The target is a Hyphomicrobiales protein of the bacteriophage lambda head decoration protein D family, possibly a single domain of it.

Target sequence: MADRIAFRQPQTGNQGFARTMKTLGGPVAIVAADQVTGNTVQLLQVPKGFVLTGVYLALTDIDTNGTPTVAVTLGDAGNAARFVASSTIGQAGGSTTTLAATGLYYEFTADTNIALAFGTGSATAVDGTATCYLTGFMK

Starting minibinder, 69 residues: QNIDPKDVSPEKIQKAQNKNQQKLPKVFAEQGKNGGFPASDPAVAKVFAENERELQPMMDALEKKREAQ

Modelled complex:
């Protein structure tokens, strides 16, 4: 199993912005080699004290097989599907805003890496982009 | 603006956010499906600013409710 840190520098929240709604994240390149069952890609770091109210996760078409297999989750080290349950949006490209129940109003108690996990790898992997936005507020 | 605590919940906040974020696929489609933008990028910042502005009073009301227990 391989894990790749795809963000360049952790961005911690600013405690001076308590209770102000904020959106974190952006695009991250996903290479074909990432797309193996069991692999993870760390997309961003969320600061301690952030309370999550919503998610947006998009993938380009990263599995160009005629019968694509790629399925991903969004989570953290403690639960790979904490924020987004298994999703097939990478099979033809797409997005999801469906926040898993475990992620609704979730308070991060430590600076936490948010991981895209390949529950099922791609049948024909091609390079693409994952875009993840997390909306919430600092407690 | 005062919001009745009975009218706010984590689920209602998520629903309001989802409505606003449904605009994002159209922005990304203009890019040929190659990806998105950093959250701070002007191409998406207006969507996020509007979303955050709408959610702020709902979050404030919910946090007051939770503090009162």
């Amino acid at each position: 199993m391989a894990d790749r840190i795809a963000f360049r520098q952790p961005q911690t929240g600013n405690q001076g912005f308590a209770r102000t709604m904020k959106t974190l994240g952006g695009p991250v390149a996903i290479v074909a080699a990432d797309q193996v069952t069991g692999n993870t890609v760390q997309l961003l770091q969320v600061p301690k004290g952030f309370v999550l109210t919503g998610v947006y996760l998009a993938l380009t078409d990263i599995d160009t097989n005629g019968t694509p297999t790629v399925a991903v989750t969004l989570g953290d080290a403690g639960n790979a599907a904490r924020f987004v349950a298994s999703s097939t949006i990478g099979q033809a490209g797409g997005s999801t805003t469906t926040l898993a129940a475990t992620g609704l109003y979730y308070e991060f108690t430590a600076d936490t890496n948010i991981a895209l996990a390949f529950g099922t790898g791609s049948a024909t992997a091609v390079d693409g982009t994952a875009t993840c936005y997390l909306t919430g507020f600092m407690k | 603006q005062n919001i009745d605590p009975k009218d706010v919940s984590p689920e209602k906040i998520q629903k309001a956010q989802n409505k606003n974020q449904q605009k994002l696929p159209k922005v990304f489609a203009e890019q040929g499906k190659n990806g998105g933008f950093p959250a701070s990028d002007p191409a998406v910042a207006k969507v996020f600013a509007e979303n955050e502005r709408e959610l702020q009073p709902m979050m404030d009301a919910l946090e007051k409710k939770r503090e009162a227990q």

The site spans strands and loops, with target residues Y56, Y105, Y133 and F137 offering aromatic surfaces among M21, R19 and several threonines. The binder meets it with two helices and their connecting loop. All structures and outcomes here come from computation, not from laboratory measurement.

## Trial 1: K33S

Binder loop residue K33 has no lasting contact with the target. Does serine make a difference?

Prediction: The mutation is predicted to be tolerated, with no clear gain, and is not kept. S33 likewise stays clear of the target.

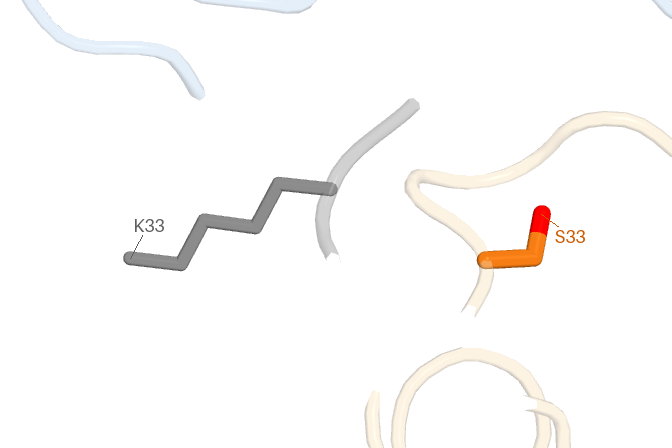
K33S, with no target residue near enough to draw; close-ups show old side chains gray, new ones orange and target residues blue. Here and below, any dashes link polar atoms that lie close in one sampled model; some don't hold up in repeat predictions, and the text doesn't count them.

## Trial 2: Q56V

In helix 2, Q56 hydrogen-bonds to the target backbone at R19 and M21. What happens with valine?

Prediction: Q56V is predicted to destabilize the complex severely and is dropped. No reliable pose emerges, probably because valine's side chain cannot supply those bonds.

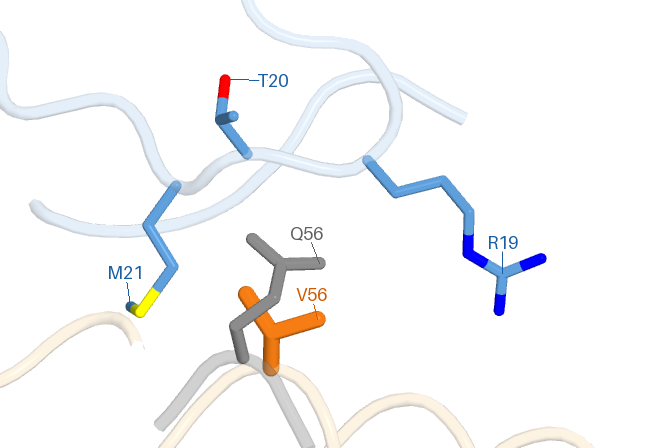
Q56V beside target R19, T20 and M21.

## Trial 3: P10L, P25E, A39I, E52W

Binder P10 rests on target L104 and Y105, and P25 grazes target Y56 and S95. A39 contacts target T23, G25 and Y133, while E52 lies against target M21 and K22 and hydrogen-bonds to T23. How does replacing all four fare?

Prediction: The variant comes out far behind and is discarded. Its placement is uncertain, and no single mutation can be blamed.

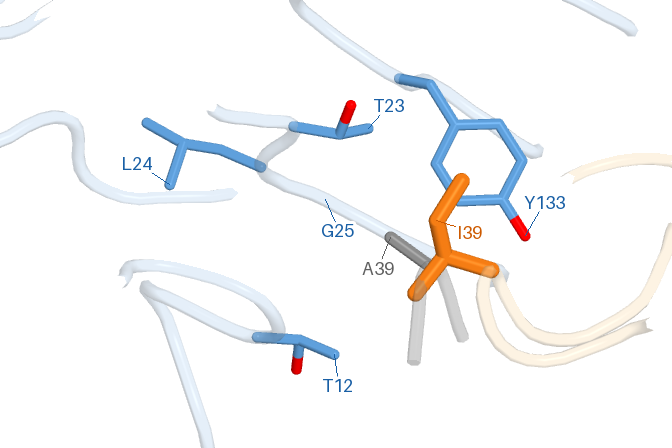
A39I near target T23, G25 and Y133.

## Trial 4: M59V

M59, in helix 2, lies against target R19, M21 and F137. Does a shorter, branched side chain suit this spot?

Prediction: M59V is expected to enhance affinity, giving the best design so far. V59 retains target M21 and F137, and binder E63 now reaches target R19, perhaps using the vacated space. Helix 1 gives up contacts with target T97 and T135 through N18 and Q21.

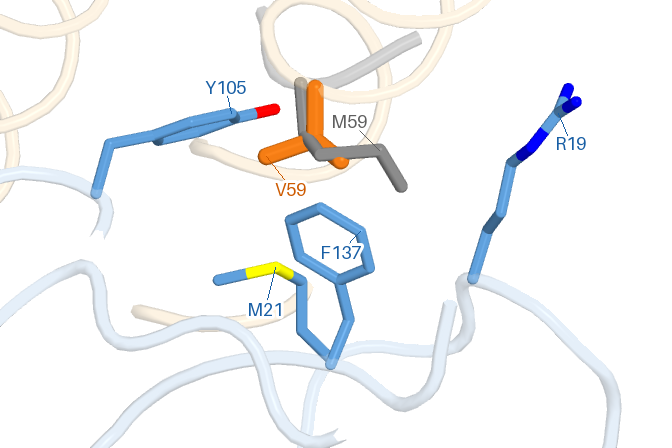
M59V among target R19, M21, Y105 and F137.

## Trial 5: Q14I, Q17F, E52K, E63K

In helix 1, Q14 touches target L99 and L104, and Q17 hydrogen-bonds to target T53 and T135. E52 and E63 bond to target T23 and Y105, respectively. What do two hydrophobic replacements and two charge reversals do?

Prediction: The set is predicted to be highly damaging and is rejected. No dependable arrangement appears, plausibly because several hydrogen bonds disappear together.

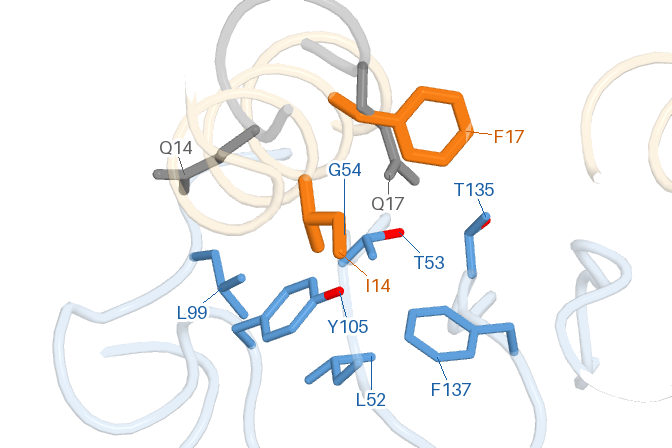
Q17F and Q14I overlaid on the earlier pose, near target T53, G54, L99 and T135.

## Trial 6: E63F

E63, in helix 2, touches target R19, Y105 and F137, hydrogen-bonding to Y105. How does phenylalanine fare beside these rings?

Prediction: E63F is expected to reduce affinity sharply and is dropped. The binder cannot be placed with confidence, suggesting that glutamate's polar end matters.

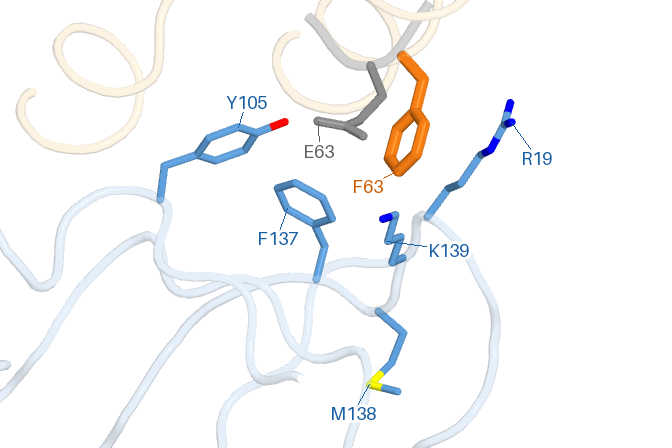
E63F near target R19, Y105 and F137.

## Trial 7: E63V

What if the same glutamate, with its bond to target Y105, becomes a compact valine?

Prediction: E63V comes out behind, so glutamate stays. V63 still touches target R19 and F137 but loses Y105, a likely cause. Binder F28 and A39 also lose contacts.

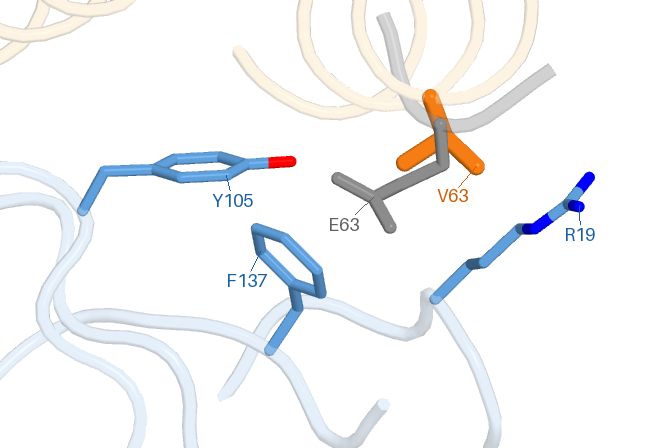
E63V beside target R19, Y105 and F137.

## Trial 8: L24F, F48V, V59G, E67D

Binder L24 meets target Y56, F48 covers target T23 and Y133, and V59 touches target M21 and F137. E67 forms a salt bridge with target R19. What follows from resizing them all?

Prediction: The combination is predicted to destabilize the complex greatly and is set aside. Without a trustworthy pose the cause is unclear, though glycine may remove packing and loosen helix 2.

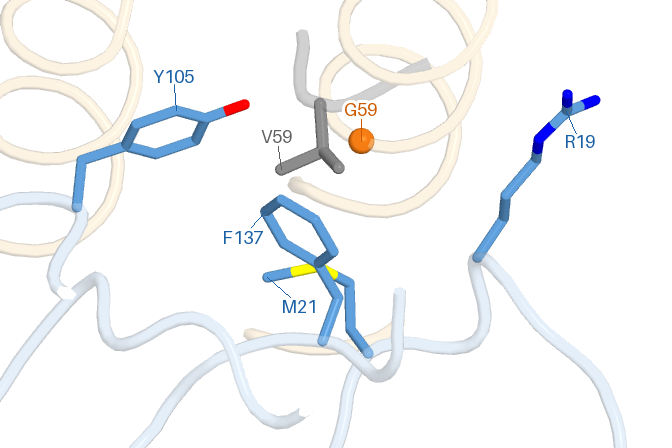
V59G among target R19, M21, Y105 and F137.

## Trial 9: L55F

L55, in helix 2, leans on target M21. How does an aromatic ring compare?

Prediction: L55F is predicted to be damaging and is not kept. F55 makes no stable target contact, although binder V44 gains one with target Y133. Leucine probably fits the methionine better.

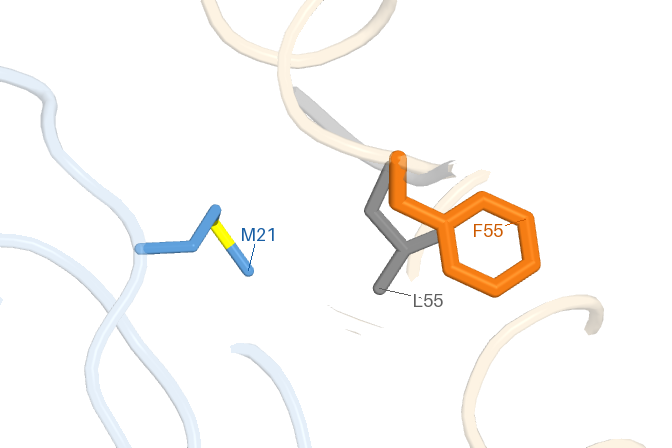
L55F beside target M21.

## Trial 10: N18H, Q21M, E63D, R66K

N18 grazes target T97, and Q21 rests against it. E63 bonds to target Y105, which binder R66 also touches. Where do these four mutations lead?

Prediction: The variant comes out behind and is discarded. H18 gains hydrogen bonds to target T97, and binder M21 still touches it. D63 forms a salt bridge with target R19 while E67 loses its own, and both D63 and K66 retreat from target Y105. The losses may outweigh the gains.

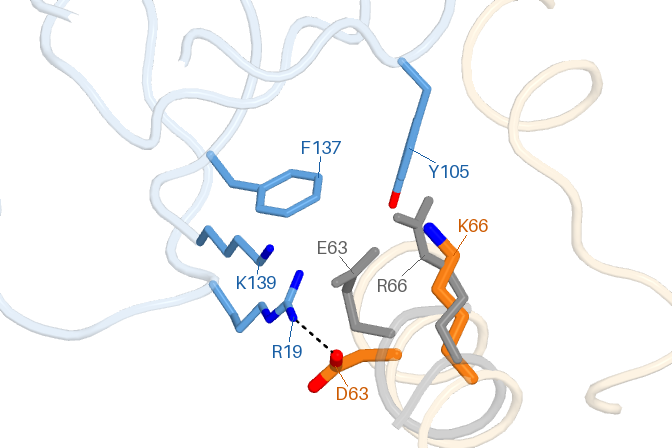
E63D and R66K near target R19, Y105, F137 and K139.

## Trial 11: E63W

What does tryptophan do in place of E63, amid target R19, Y105 and F137?

Prediction: E63W is expected to reduce affinity and is dropped. W63 keeps only target R19, and E67 loses its salt bridge. The missing bond to target Y105 is again a plausible cause, though the contacts do not explain why phenylalanine fares worse.

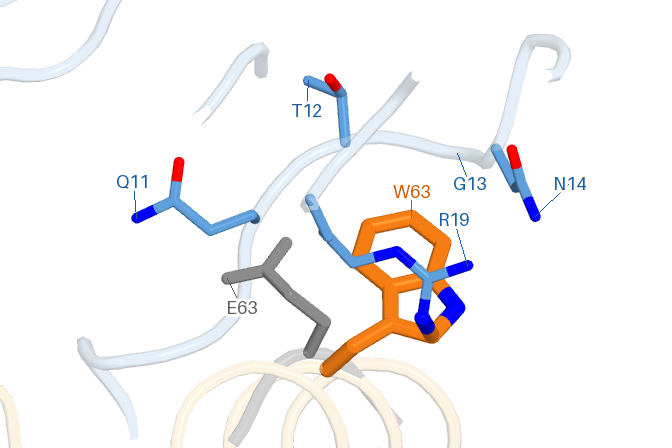
E63W, with the old binder overlaid on the new pose, near target Q11, T12, N14 and R19.

## Trial 12: F48I

F48, in helix 2, sits on target T23 and Y133. What is the effect of trading its ring for isoleucine?

Prediction: F48I is predicted to stabilize the complex and joins M59V in the best design so far. I48 keeps both partners. Binder A39 shifts its backbone hydrogen bond from target G25 to Y133, and Q21 regains its bond to target T135. The smaller side chain may let the binder settle differently.

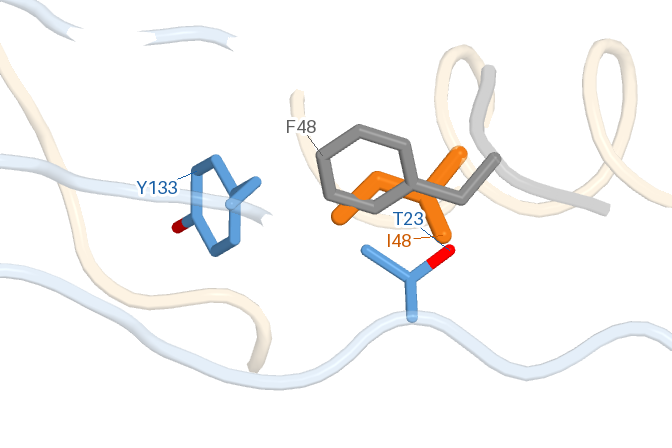
F48I against target T23 and Y133.

## Trial 13: Q17N, N18Q, Q22G, F37L

Q17 hydrogen-bonds to target T53, G54 and T135. N18 touches target T97, which binder Q22 only brushes, and loop residue F37 bonds through its backbone to target Y133. How does this set compare?

Prediction: It is predicted to be advantageous, and all four mutations carry forward. N17 bonds to target T135 and the V55 backbone, Q18 to target T98, and the G35 backbone to target T131. G22 and L37 keep their predecessors' contacts. The revised hydrogen bonding may help, but this trial cannot apportion credit.

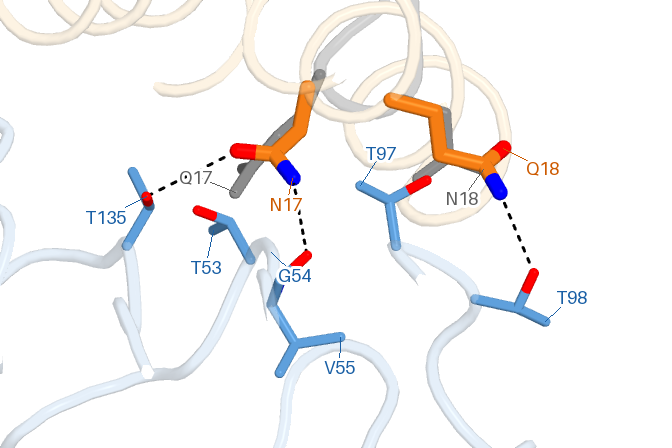
Q17N and N18Q near target V55, T97, T98 and T135.

## Trial 14: N34P

Loop residue N34 only skims target T60. Does proline matter here?

Prediction: N34P comes out ahead and enters the best design so far. P34 makes the same faint contact, so contacts do not explain the gain. Proline may stiffen the loop.

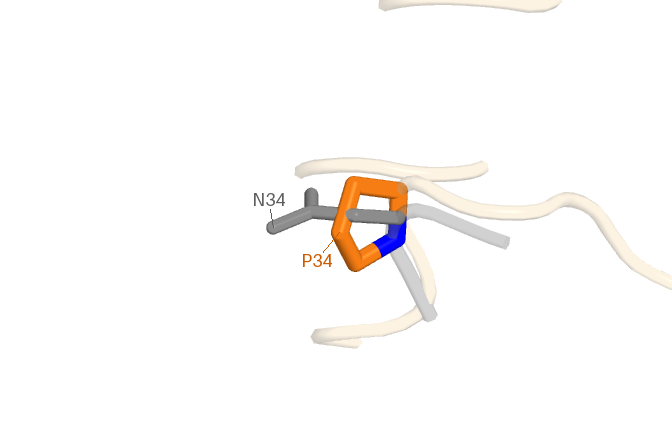
N34P, with no target residue close enough to draw.

## Trial 15: Q21G, L24A, D60A, E63P

Binder Q21 and L24 lie against target Y56 and reach target T135 and Y133, respectively. D60 brushes target R19, and E63 bonds to target Y105. What happens when all four change?

Prediction: The set is expected to reduce affinity greatly and is rejected. No convincing pose results. Lost contacts could contribute, as could placing glycine and proline in helices.

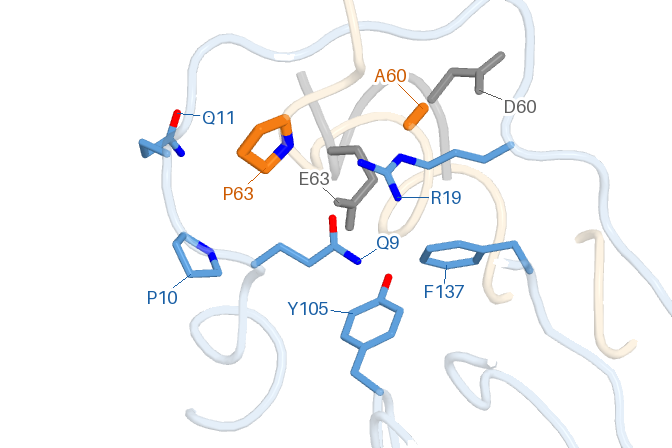
E63P and D60A near target R19, Y105 and F137.

## Trial 16: L37F

L37 bonds to target Y133 through its backbone. Does restoring phenylalanine change anything?

Prediction: L37F is predicted to destabilize the complex, so leucine stays. The backbone bond survives, while distant Q18 loses a hydrogen bond to target T97. This isolates a preference for leucine that the local contacts do not explain.

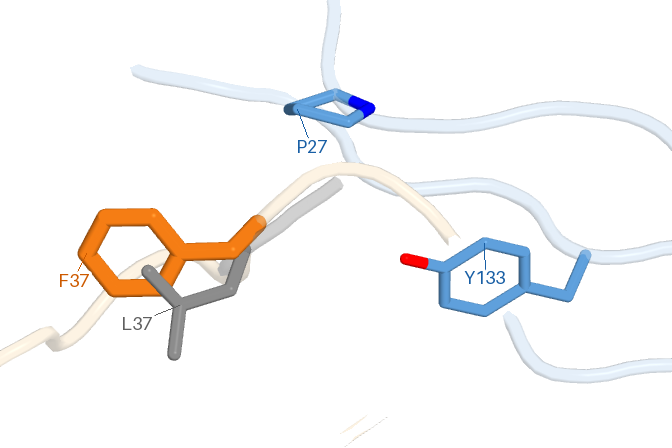
L37F near target P27 and Y133.

## What the predictions favor

The best design overall carries Q17N, N18Q, Q22G, N34P, F37L, F48I and M59V, and comes out far ahead of the start in the prediction.

Final sequence: QNIDPKDVSPEKIQKANQKNQGKLPKVFAEQGKPGGLPASDPAVAKVIAENERELQPMVDALEKKREAQ

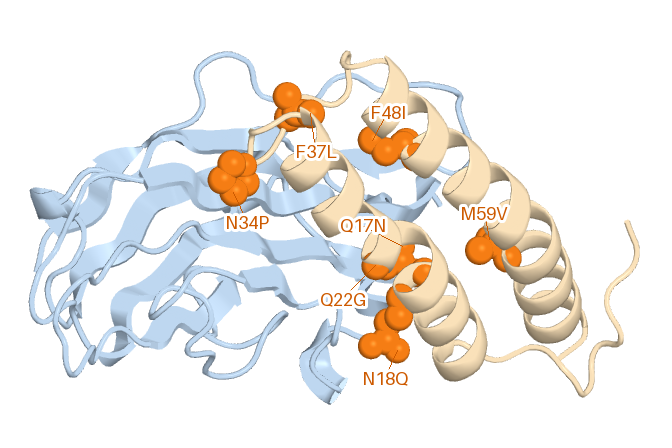
The final complex, with the target pale blue, the binder pale orange and side chains that differ from the start as orange spheres.

Along helix 2, the predictions favor aliphatic side chains of modest size: I48 on target T23 and Y133, L55 on target M21, and V59 on target M21 and F137. They also favor Q56 for bonding to the target backbone and E63 for bonding to target Y105. E52 and E67 add polar links to target T23 and R19, though neither is varied alone.

In helix 1, the favored combination has the amides of N17, Q18 and Q21 bonding to target threonines, with L24 and F28 covering target Y56. The loop engages target T131 and Y133 through backbone hydrogen bonds and does best with P34 and L37.

The predictions argue against phenylalanine at binder positions 37, 48 and 55, valine at 56, and hydrophobic replacements for E63, even with aromatic target residues close by.